# A minibinder along the strand edge of PqqD

The starting design is a 93-residue minibinder that pairs a short strand with an edge strand of its target, pyrroloquinoline quinone biosynthesis protein PqqD from Planctomycetota. The binder's N-terminal loop lies across the target's helices, while its second helix rests on the target's sheet. All structures and binding outcomes here come from computation, not experiment.

Target sequence: MNFKKPKKKQKGIITQDIGDEVVLRNADQKTIHVLNTTARIIWDICDGEHTVEDMEHQLRERFSIPDNVNVLDDILNTLNTLSEKGMLEEL

Starting design: SNEQRPIDLGVFEVTVEQILKLAEDVLGRPPNDDELLLLAFALGNLKAMAIEMRRKGKSEKDVEEYIERMKPEVKKWVEEEMKEIERERRLNQ

Folding the sequences together gives this model.
């Protein structure tokens, strides 16, 4: 799935914070998803206004990631997982 | 090999049934709402470690032994977190 500006599903997702991580519950499913600190950053900016490149910039700044380290594939894998689990709006 | 990745973007799925089973093993009773969430978090982290162990060639027996070894630590952590939650609630009354 190509992501331009990924957006959280607007209904049916309940979030709960545990420290720097977040637990996501889909009201239509009996599953719970646990996002670690870094995955939570991606989730928090899935607002329909940020590109994957914007997400990459935020991660690089937050964690001081060197330019020669590939972060993009990790971001795309996370977004694909969230999409497959029904957490993102359809494009 | 991806062992030296600078970030770990982990998303782990757990079911309520799996959480209730862990609660039975760790608490010996059904969890309250706060404990449900703490156990979901703990279970997600156990699953993450199990995945890493399998990547390093550990057997399923090794994974099961790790999980059993960690259950007392999960119990201890949940108890400490519940004390903090209850303390914060008293201070906010």
């Amino acid at each position: 799935m190509n992501f331009k500006k990924p957006k959280k599903k607007q209904k049916g997702i309940i979030t709960q914070d545990i420290g720097d991580e977040v637990v996501l519950r889909n009201a239509d499913q009996k599953t719970i998803h646990v996002l670690n600190t870094t995955a939570r950053i991606i989730w928090d900016i899935c607002d329909g206004e940020h590109t994957v490149e914007d997400m990459e910039h935020q991660l690089r700044e937050r964690f001081s990631i060197p330019d020669n380290v590939n972060v993009l594939d990790d971001i795309l894998n996370t977004l694909n997982t969230l999409s497959e689990k029904g957490m993102l709006e359809e494009l | 090999s991806n062992e030296q990745r600078p970030i770990d973007l982990g998303v782990f799925e757990v079911t309520v049934e799996q959480i209730l089973k862990l609660a039975e093993d760790v608490l010996g009773r059904p969890p309250n709402d706060d404990e449900l969430l703490l156990l979901a978090f703990a279970l997600g982290n156990l699953k993450a470690m199990a995945i890493e162990m399998r990547r390093k060639g550990k057997s399923e027996k090794d994974v099961e032994e790790y999980i059993e070894r960690m259950k007392p630590e999960v119990k201890k952590w949940v108890e400490e977190e519940m004390k903090e939650i209850e303390r914060e609630r008293r201070l906010n009354q």

Each mutant is made from the best design so far, called the template, and compared with it. Target residues are marked as such, and all others belong to the binder.

## The paired strand and its flanks

The first mutant, Arg5Gly, removes a loop side chain that forms a salt bridge with target Asp74. Against the template, the predicted outcome is a wash. Gly5 makes no lasting contact, so the bridge probably contributes little, as is common for charge pairs on flexible loops.

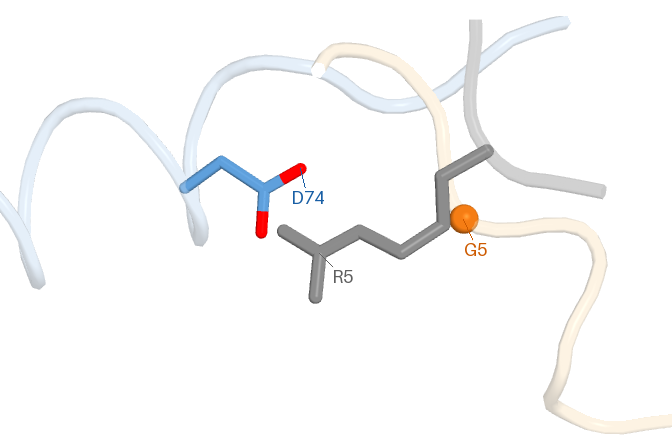
Arg5Gly beside target Asp74, with the old side chain gray, the new one orange and target residues blue. Here and below, any dashes link polar atoms that lie close in one sampled model; the discussion ignores those that don't recur across predictions.

Val16Trp enlarges a first-helix residue that just grazes target Lys30 and Ile32. The modelled grip stays about as it was. Tryptophan lies against target Arg25 and Lys30, but contact with these flexible, charged side chains apparently adds little, and the template keeps valine.

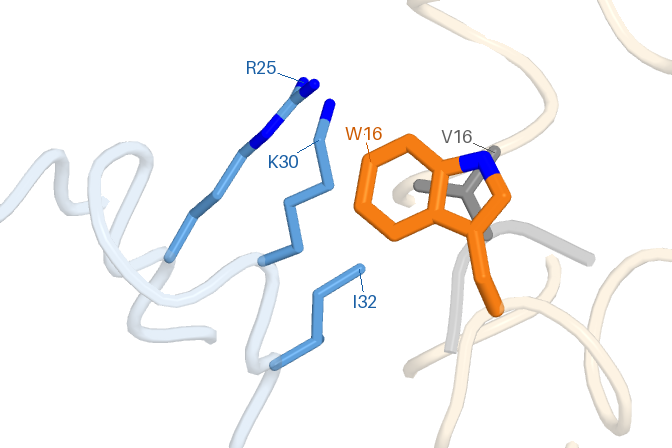
Val16Trp with target Arg25, Lys30 and Ile32.

Glu13Trp replaces a strand residue that rests on target Thr31 and His33 and forms a salt bridge with target Lys85. The model suggests lower affinity than before. The mutant cannot be placed reliably, so losing the charge pair is a plausible cause, though the added bulk could matter too.

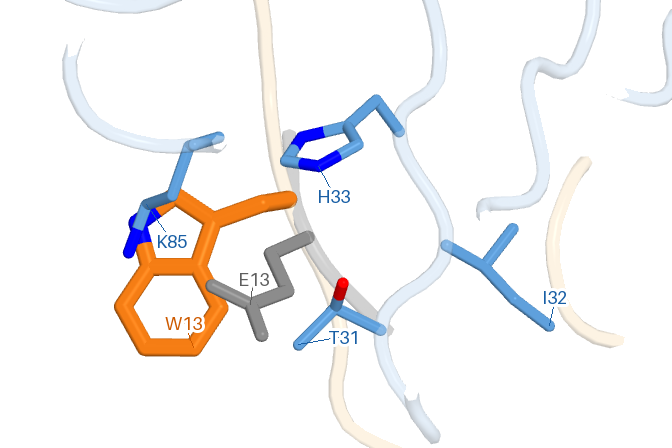
Glu13Trp among target Thr31, Ile32, His33 and Lys85.

Leu9Glu puts a charge where the loop leans on target Thr38, Asp74 and Ile75. The computed result is a draw, and leucine stays. The mutant's binding geometry is uncertain, so contacts cannot explain why an acid is tolerated here.

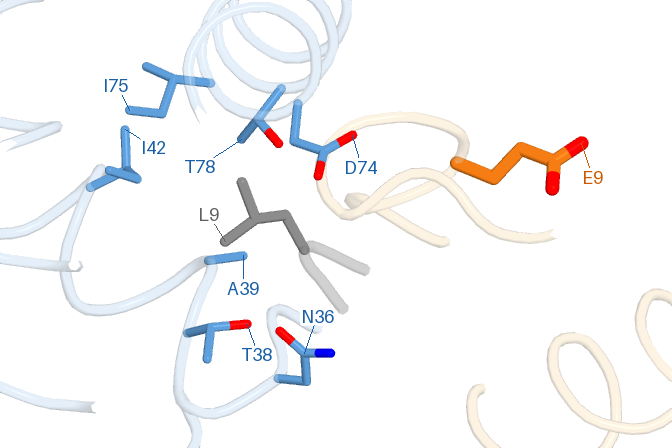
Leu9Glu laid onto the template's pose, near target Thr38, Asp74 and Ile75.

Glu13Arg reverses the charge of the residue paired with target Lys85. The predicted grip loosens. No dependable pose emerges, but arginine, like tryptophan, cannot supply the negative partner that the lysine seems to favor.

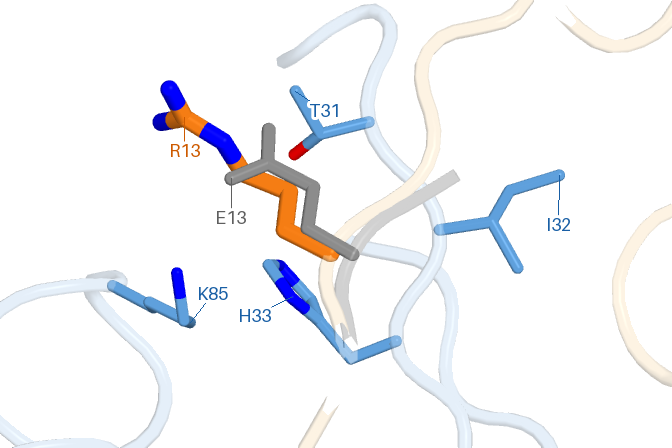
Glu13Arg with target Thr31, Ile32, His33 and Lys85.

Asp8Thr alters a loop residue whose backbone hydrogen-bonds to target Asn36 and Thr38. The model leaves affinity about where it was, and aspartate stays. Threonine makes the same bonds, presumably because they depend little on the side chain.

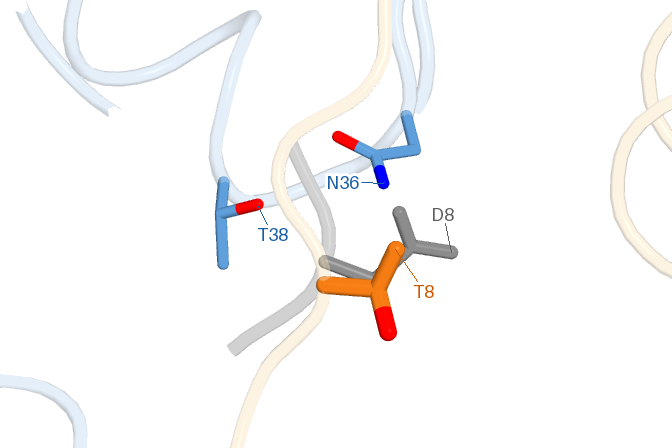
Asp8Thr beside target Asn36 and Thr38.

Phe12Gln changes a strand residue paired, backbone to backbone, with target Val34. The predicted outcome is a gain, and this mutant becomes the template. Gln12 keeps the same pairing, so the contacts do not explain the result. A polar side chain may simply suit a spot where the ring has no target surface to cover.

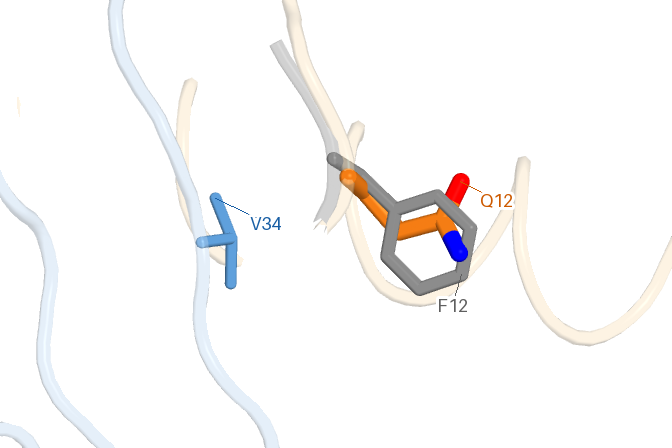
Phe12Gln next to target Val34.

## The second helix on the target's sheet

Phe41Asn replaces a ring that sits against target Ile18, Glu21 and Val23. The modelled grip tightens, and the swap is carried forward. Asn41 still touches target Ile18 and now hydrogen-bonds to target Glu21, while the binder's Leu38 also settles on target Ile18. An amide probably suits this boundary between greasy and charged surface better than a phenyl ring, which has no good hydrogen bond to offer a carboxylate.

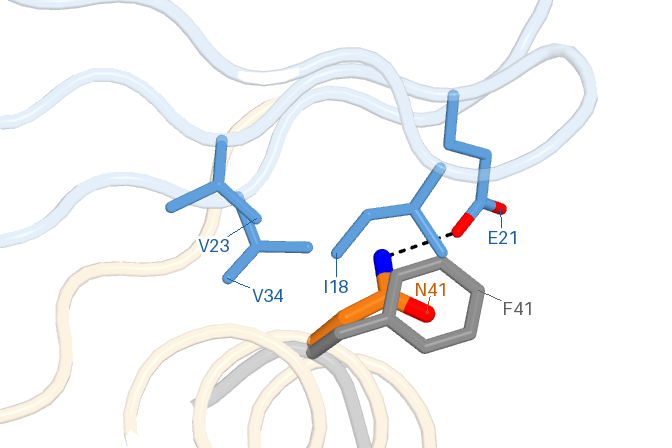
Phe41Asn with target Ile18, Glu21, Val23 and Val34.

## Across the loop, strand and helices

Ile7Ser trims a loop residue that, in the current template, only brushes target Thr38. The model suggests higher affinity, so serine joins the template. Ser7 itself only skims target Asp74 and Thr78, but its neighbors gain contacts. The Arg5 backbone bonds to target Thr38, Pro6 meets target Asp74, and Asp8 meets target Asn77. The benefit likely comes from letting the loop reseat.

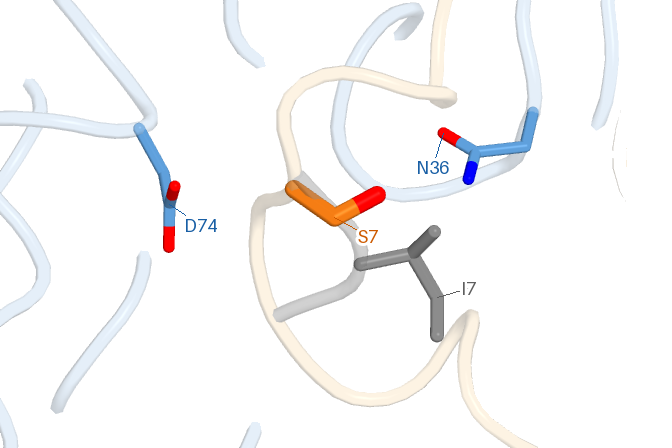
Ile7Ser near target Asn36 and Asp74.

The next mutant combines Pro6Tyr, Val16Met and Gly44Met. Pro6 nestles among target Thr38, Leu59, Val71, Asp74 and Ile75, whereas Val16 grazes target Lys30 and Ile32, and Gly44 grazes target Val34. The predicted outcome is a large loss, with no trustworthy pose. All three swaps add bulk, so crowding is possible, but none can be blamed individually.

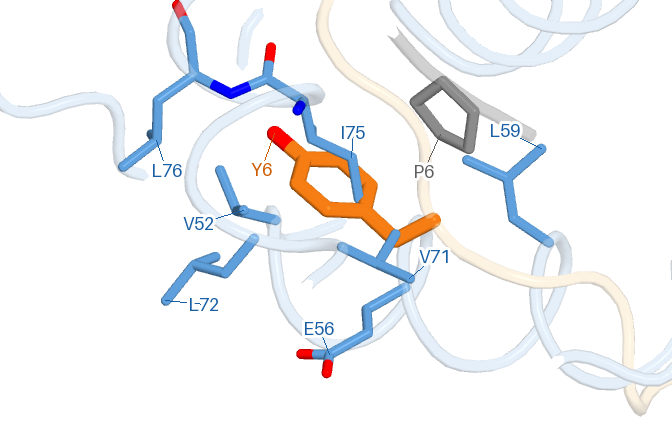
Pro6Tyr laid onto the template's pose, with target residues including Leu59, Val71 and Ile75.

Val14Leu lengthens a strand residue that meets target Ile32 through both backbone pairing and side-chain packing. The computed grip loosens sharply. Leu14 keeps the backbone bond but loses the packing. Although Glu13 gains contact with target Lys85, Arg5 lets go of target Thr38 and Val69, and Pro6 leaves target Thr38. Valine's compact, beta-branched shape, well suited to strands, probably fits here in a way that leucine's does not.

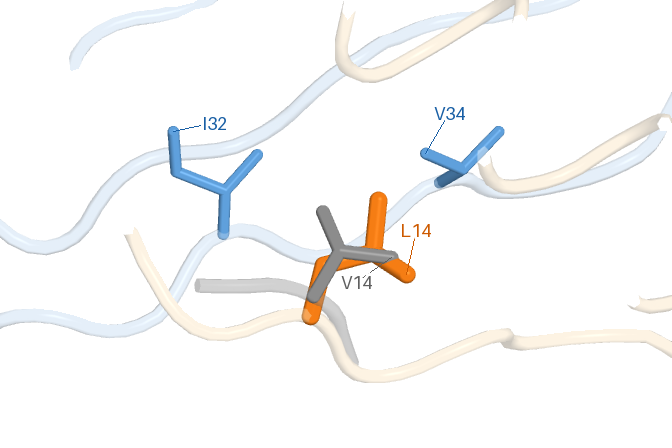
Val14Leu beside target Ile32 and Val34.

Gln4Leu, Pro6Tyr and Leu37Ile come together. Gln4 lightly touches target Thr38, Phe63 and Ile65, Pro6 sits among the target's helices as before, and Leu37 rests on target Gln16. The model puts affinity higher than before, and all three enter the template.

Leu4 now lies against target Thr37 and Phe63. Tyr6 covers target Thr38, Phe63, Ile65 and Asp74, hydrogen-bonding to the last, and Ile37 spans target Gln16, Ile18 and Val23. Ser7 takes over the backbone bond to target Thr38 from Arg5, which also leaves target Val69, and Asp8 shifts from target Asn77 to the like-charged target Asp74. Better coverage of hydrophobic surface may explain the gain, but the credit cannot be divided. Pro6Tyr has now appeared in both a losing and a winning trio, a reminder that a combined result is no verdict on one swap.

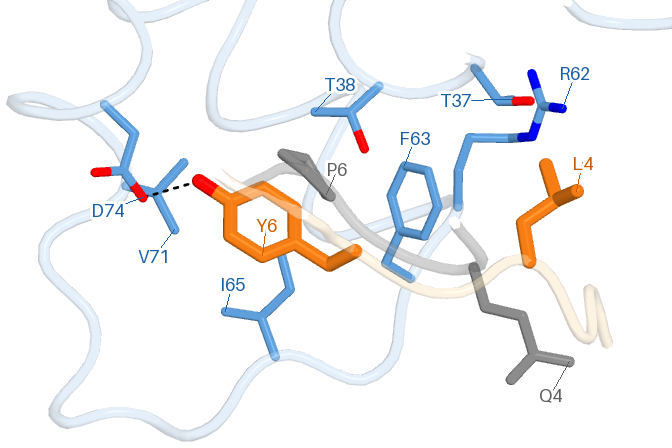
Pro6Tyr and Gln4Leu near target Thr37, Thr38, Phe63, Ile65 and Asp74, with the old binder laid onto the new pose.

Another mutant carries Tyr6Gly, Asn41His and Arg90Lys. Tyr6 holds the patch just described, Asn41 touches target Ile18 and bonds to target Glu21, and Arg90 in the third helix has no stable partner on the target. The predicted result is a heavy loss. His41 preserves asparagine's contacts and Lys90 stays uninvolved, but Gly6 keeps none of tyrosine's. Leu4 trades target Thr37 for target Ile65, Ser7 loses its bond to target Thr38, and Asp8 no longer presses on target Asp74. Removing the ring is the likeliest cause, though it is not tested alone.

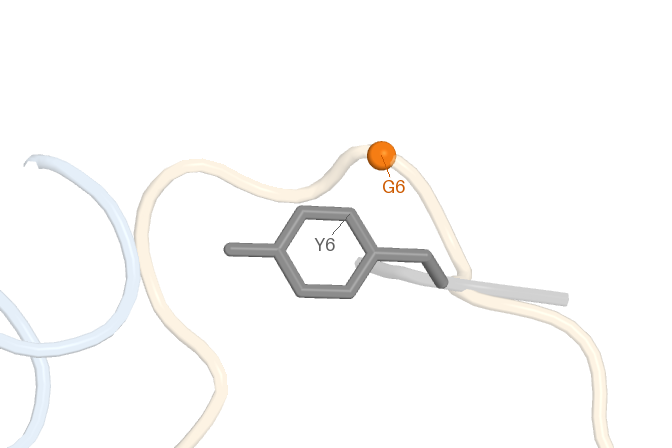
Tyr6Gly with the old binder laid onto the new pose and no target residue near enough to draw.

Glu13Met puts an uncharged chain of similar length where glutamate meets target Thr31, His33 and Lys85. The expected grip is far looser, and the pose is unresolved. With aromatic, basic and now flexible nonpolar replacements all faring worse, the missing negative charge is the simplest shared explanation.

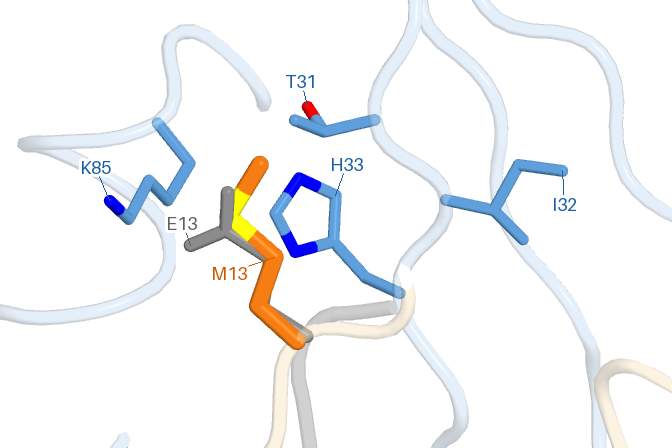
Glu13Met laid onto the template's pose, with target Thr31, Ile32, His33 and Lys85.

Arg5Ile changes a residue that now only skims target Thr38 and Phe63. The model suggests essentially unchanged affinity, and arginine stays. Isoleucine makes the same faint contacts, which, together with the glycine result, implies that this side chain matters little.

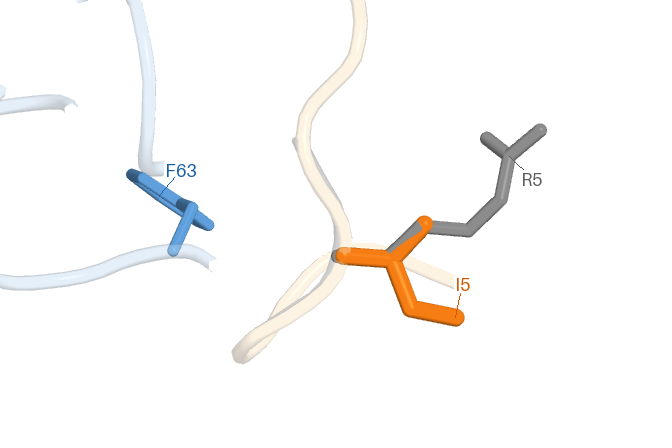
Arg5Ile near target Phe63.

Val14Ala shrinks the strand side chain that rests on target Ile32. The computed outcome is a large loss. Again the backbone bond survives and the packing disappears, while Tyr6 picks up target Val69 and Asp8 slips off target Asp74. Since a larger and a smaller residue both lose the same contact, the position appears to select for shape as well as hydrophobicity.

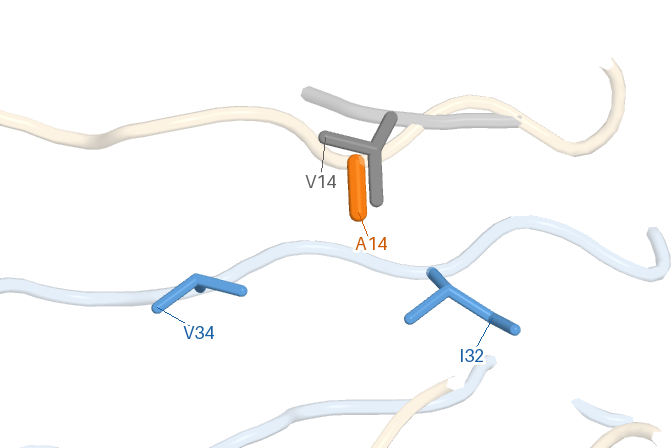
Val14Ala beside target Ile32 and Val34.

## The N-terminal loop and the target's acidic residues

Leu4Met, Leu9Gln and Asn41Lys are made at once. Leu4 lies on target Thr37 and Phe63, Leu9 now just brushes target Asn36, and Asn41 meets target Ile18 and Glu21. The modelled grip weakens greatly. Met4 and Gln9 keep their predecessors' contacts, and Lys41 stays on target Ile18 and forms a salt bridge with target Glu21, but the binder's Asn45 loses its hydrogen bond to that glutamate. Lysine may be displacing a useful partner, although the contacts do not clearly account for so large a drop and no swap is isolated.

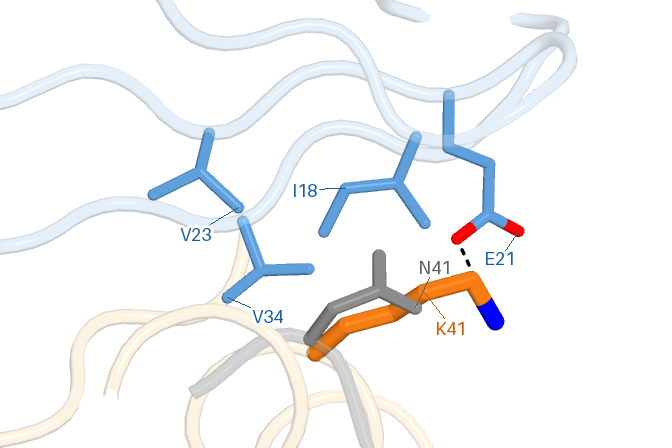
Asn41Lys with target Ile18, Glu21, Val23 and Val34.

Asn2Asp adds a negative charge near the N-terminus, at a residue with no persistent target contact. The model finds affinity about where it was, and the template is unchanged. Asp2 likewise stays out of the interface, which probably explains the indifference.

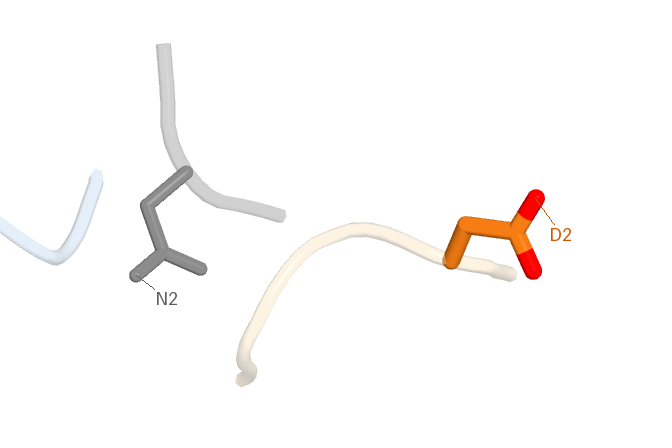
Asn2Asp with the old binder laid onto the new pose and no target residue close enough to show.

Asp8Phe removes a negative charge that sits against another, target Asp74. Relative to the template, the predicted outcome is a loss. Phe8 still touches that target aspartate, but Leu4 leaves target Thr37 and Val16 loses a backbone bond to target Lys30. Small, polar threonine is tolerated here in the starting design, so the ring may be disturbing the binder's seating by more than any relief of repulsion is worth.

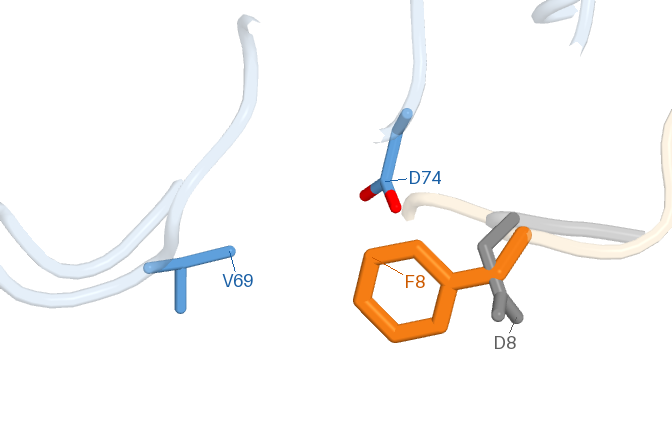
Asp8Phe near target Val69 and Asp74.

## The whole interface

The best design carries Gln4Leu, Pro6Tyr, Ile7Ser, Phe12Gln, Leu37Ile and Phe41Asn. It is predicted to bind far better than the start, with a confidently modelled interface.

Final design: SNELRYSDLGVQEVTVEQILKLAEDVLGRPPNDDELILLANALGNLKAMAIEMRRKGKSEKDVEEYIERMKPEVKKWVEEEMKEIERERRLNQ

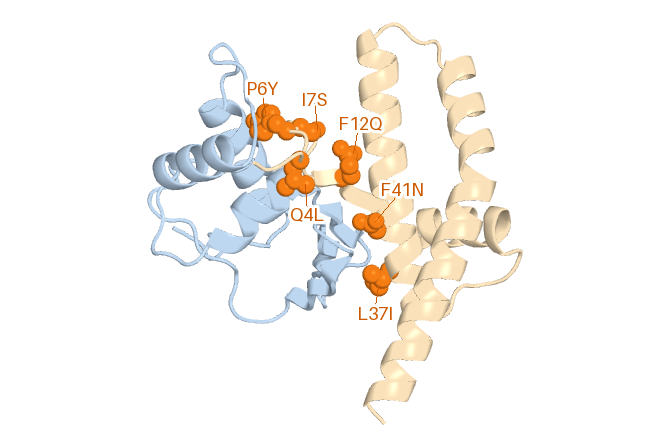
The final complex, with the target pale blue, the binder pale orange and side chains that differ from the start as orange spheres.

The predictions favor a binder built on backbone pairing, with Gly10, Gln12, Val14 and Val16 bonded to target Asn36, Val34, Ile32 and Lys30, respectively. Along that stretch they want glutamate at 13 for target Lys85 and valine at 14 for target Ile32, and they prefer glutamine to phenylalanine at 12.

Over the target's helices, the favored loop combines hydrophobic Leu4 near target Phe63, an aromatic Tyr6 that also bonds to target Asp74, and a small, polar Ser7. On the sheet, Ile37 covers target Ile18 and Val23, while the neutral amides Asn41 and Asn45 bond to target Glu21. Support for positions 4, 6 and 37 comes only from combined swaps.

The predictions argue against removing the acid at 13, resizing Val14, placing phenylalanine at 8 or 41 and, less certainly, stripping the ring from 6 or putting lysine at 41. Positions 2 and 5 look the freest to vary.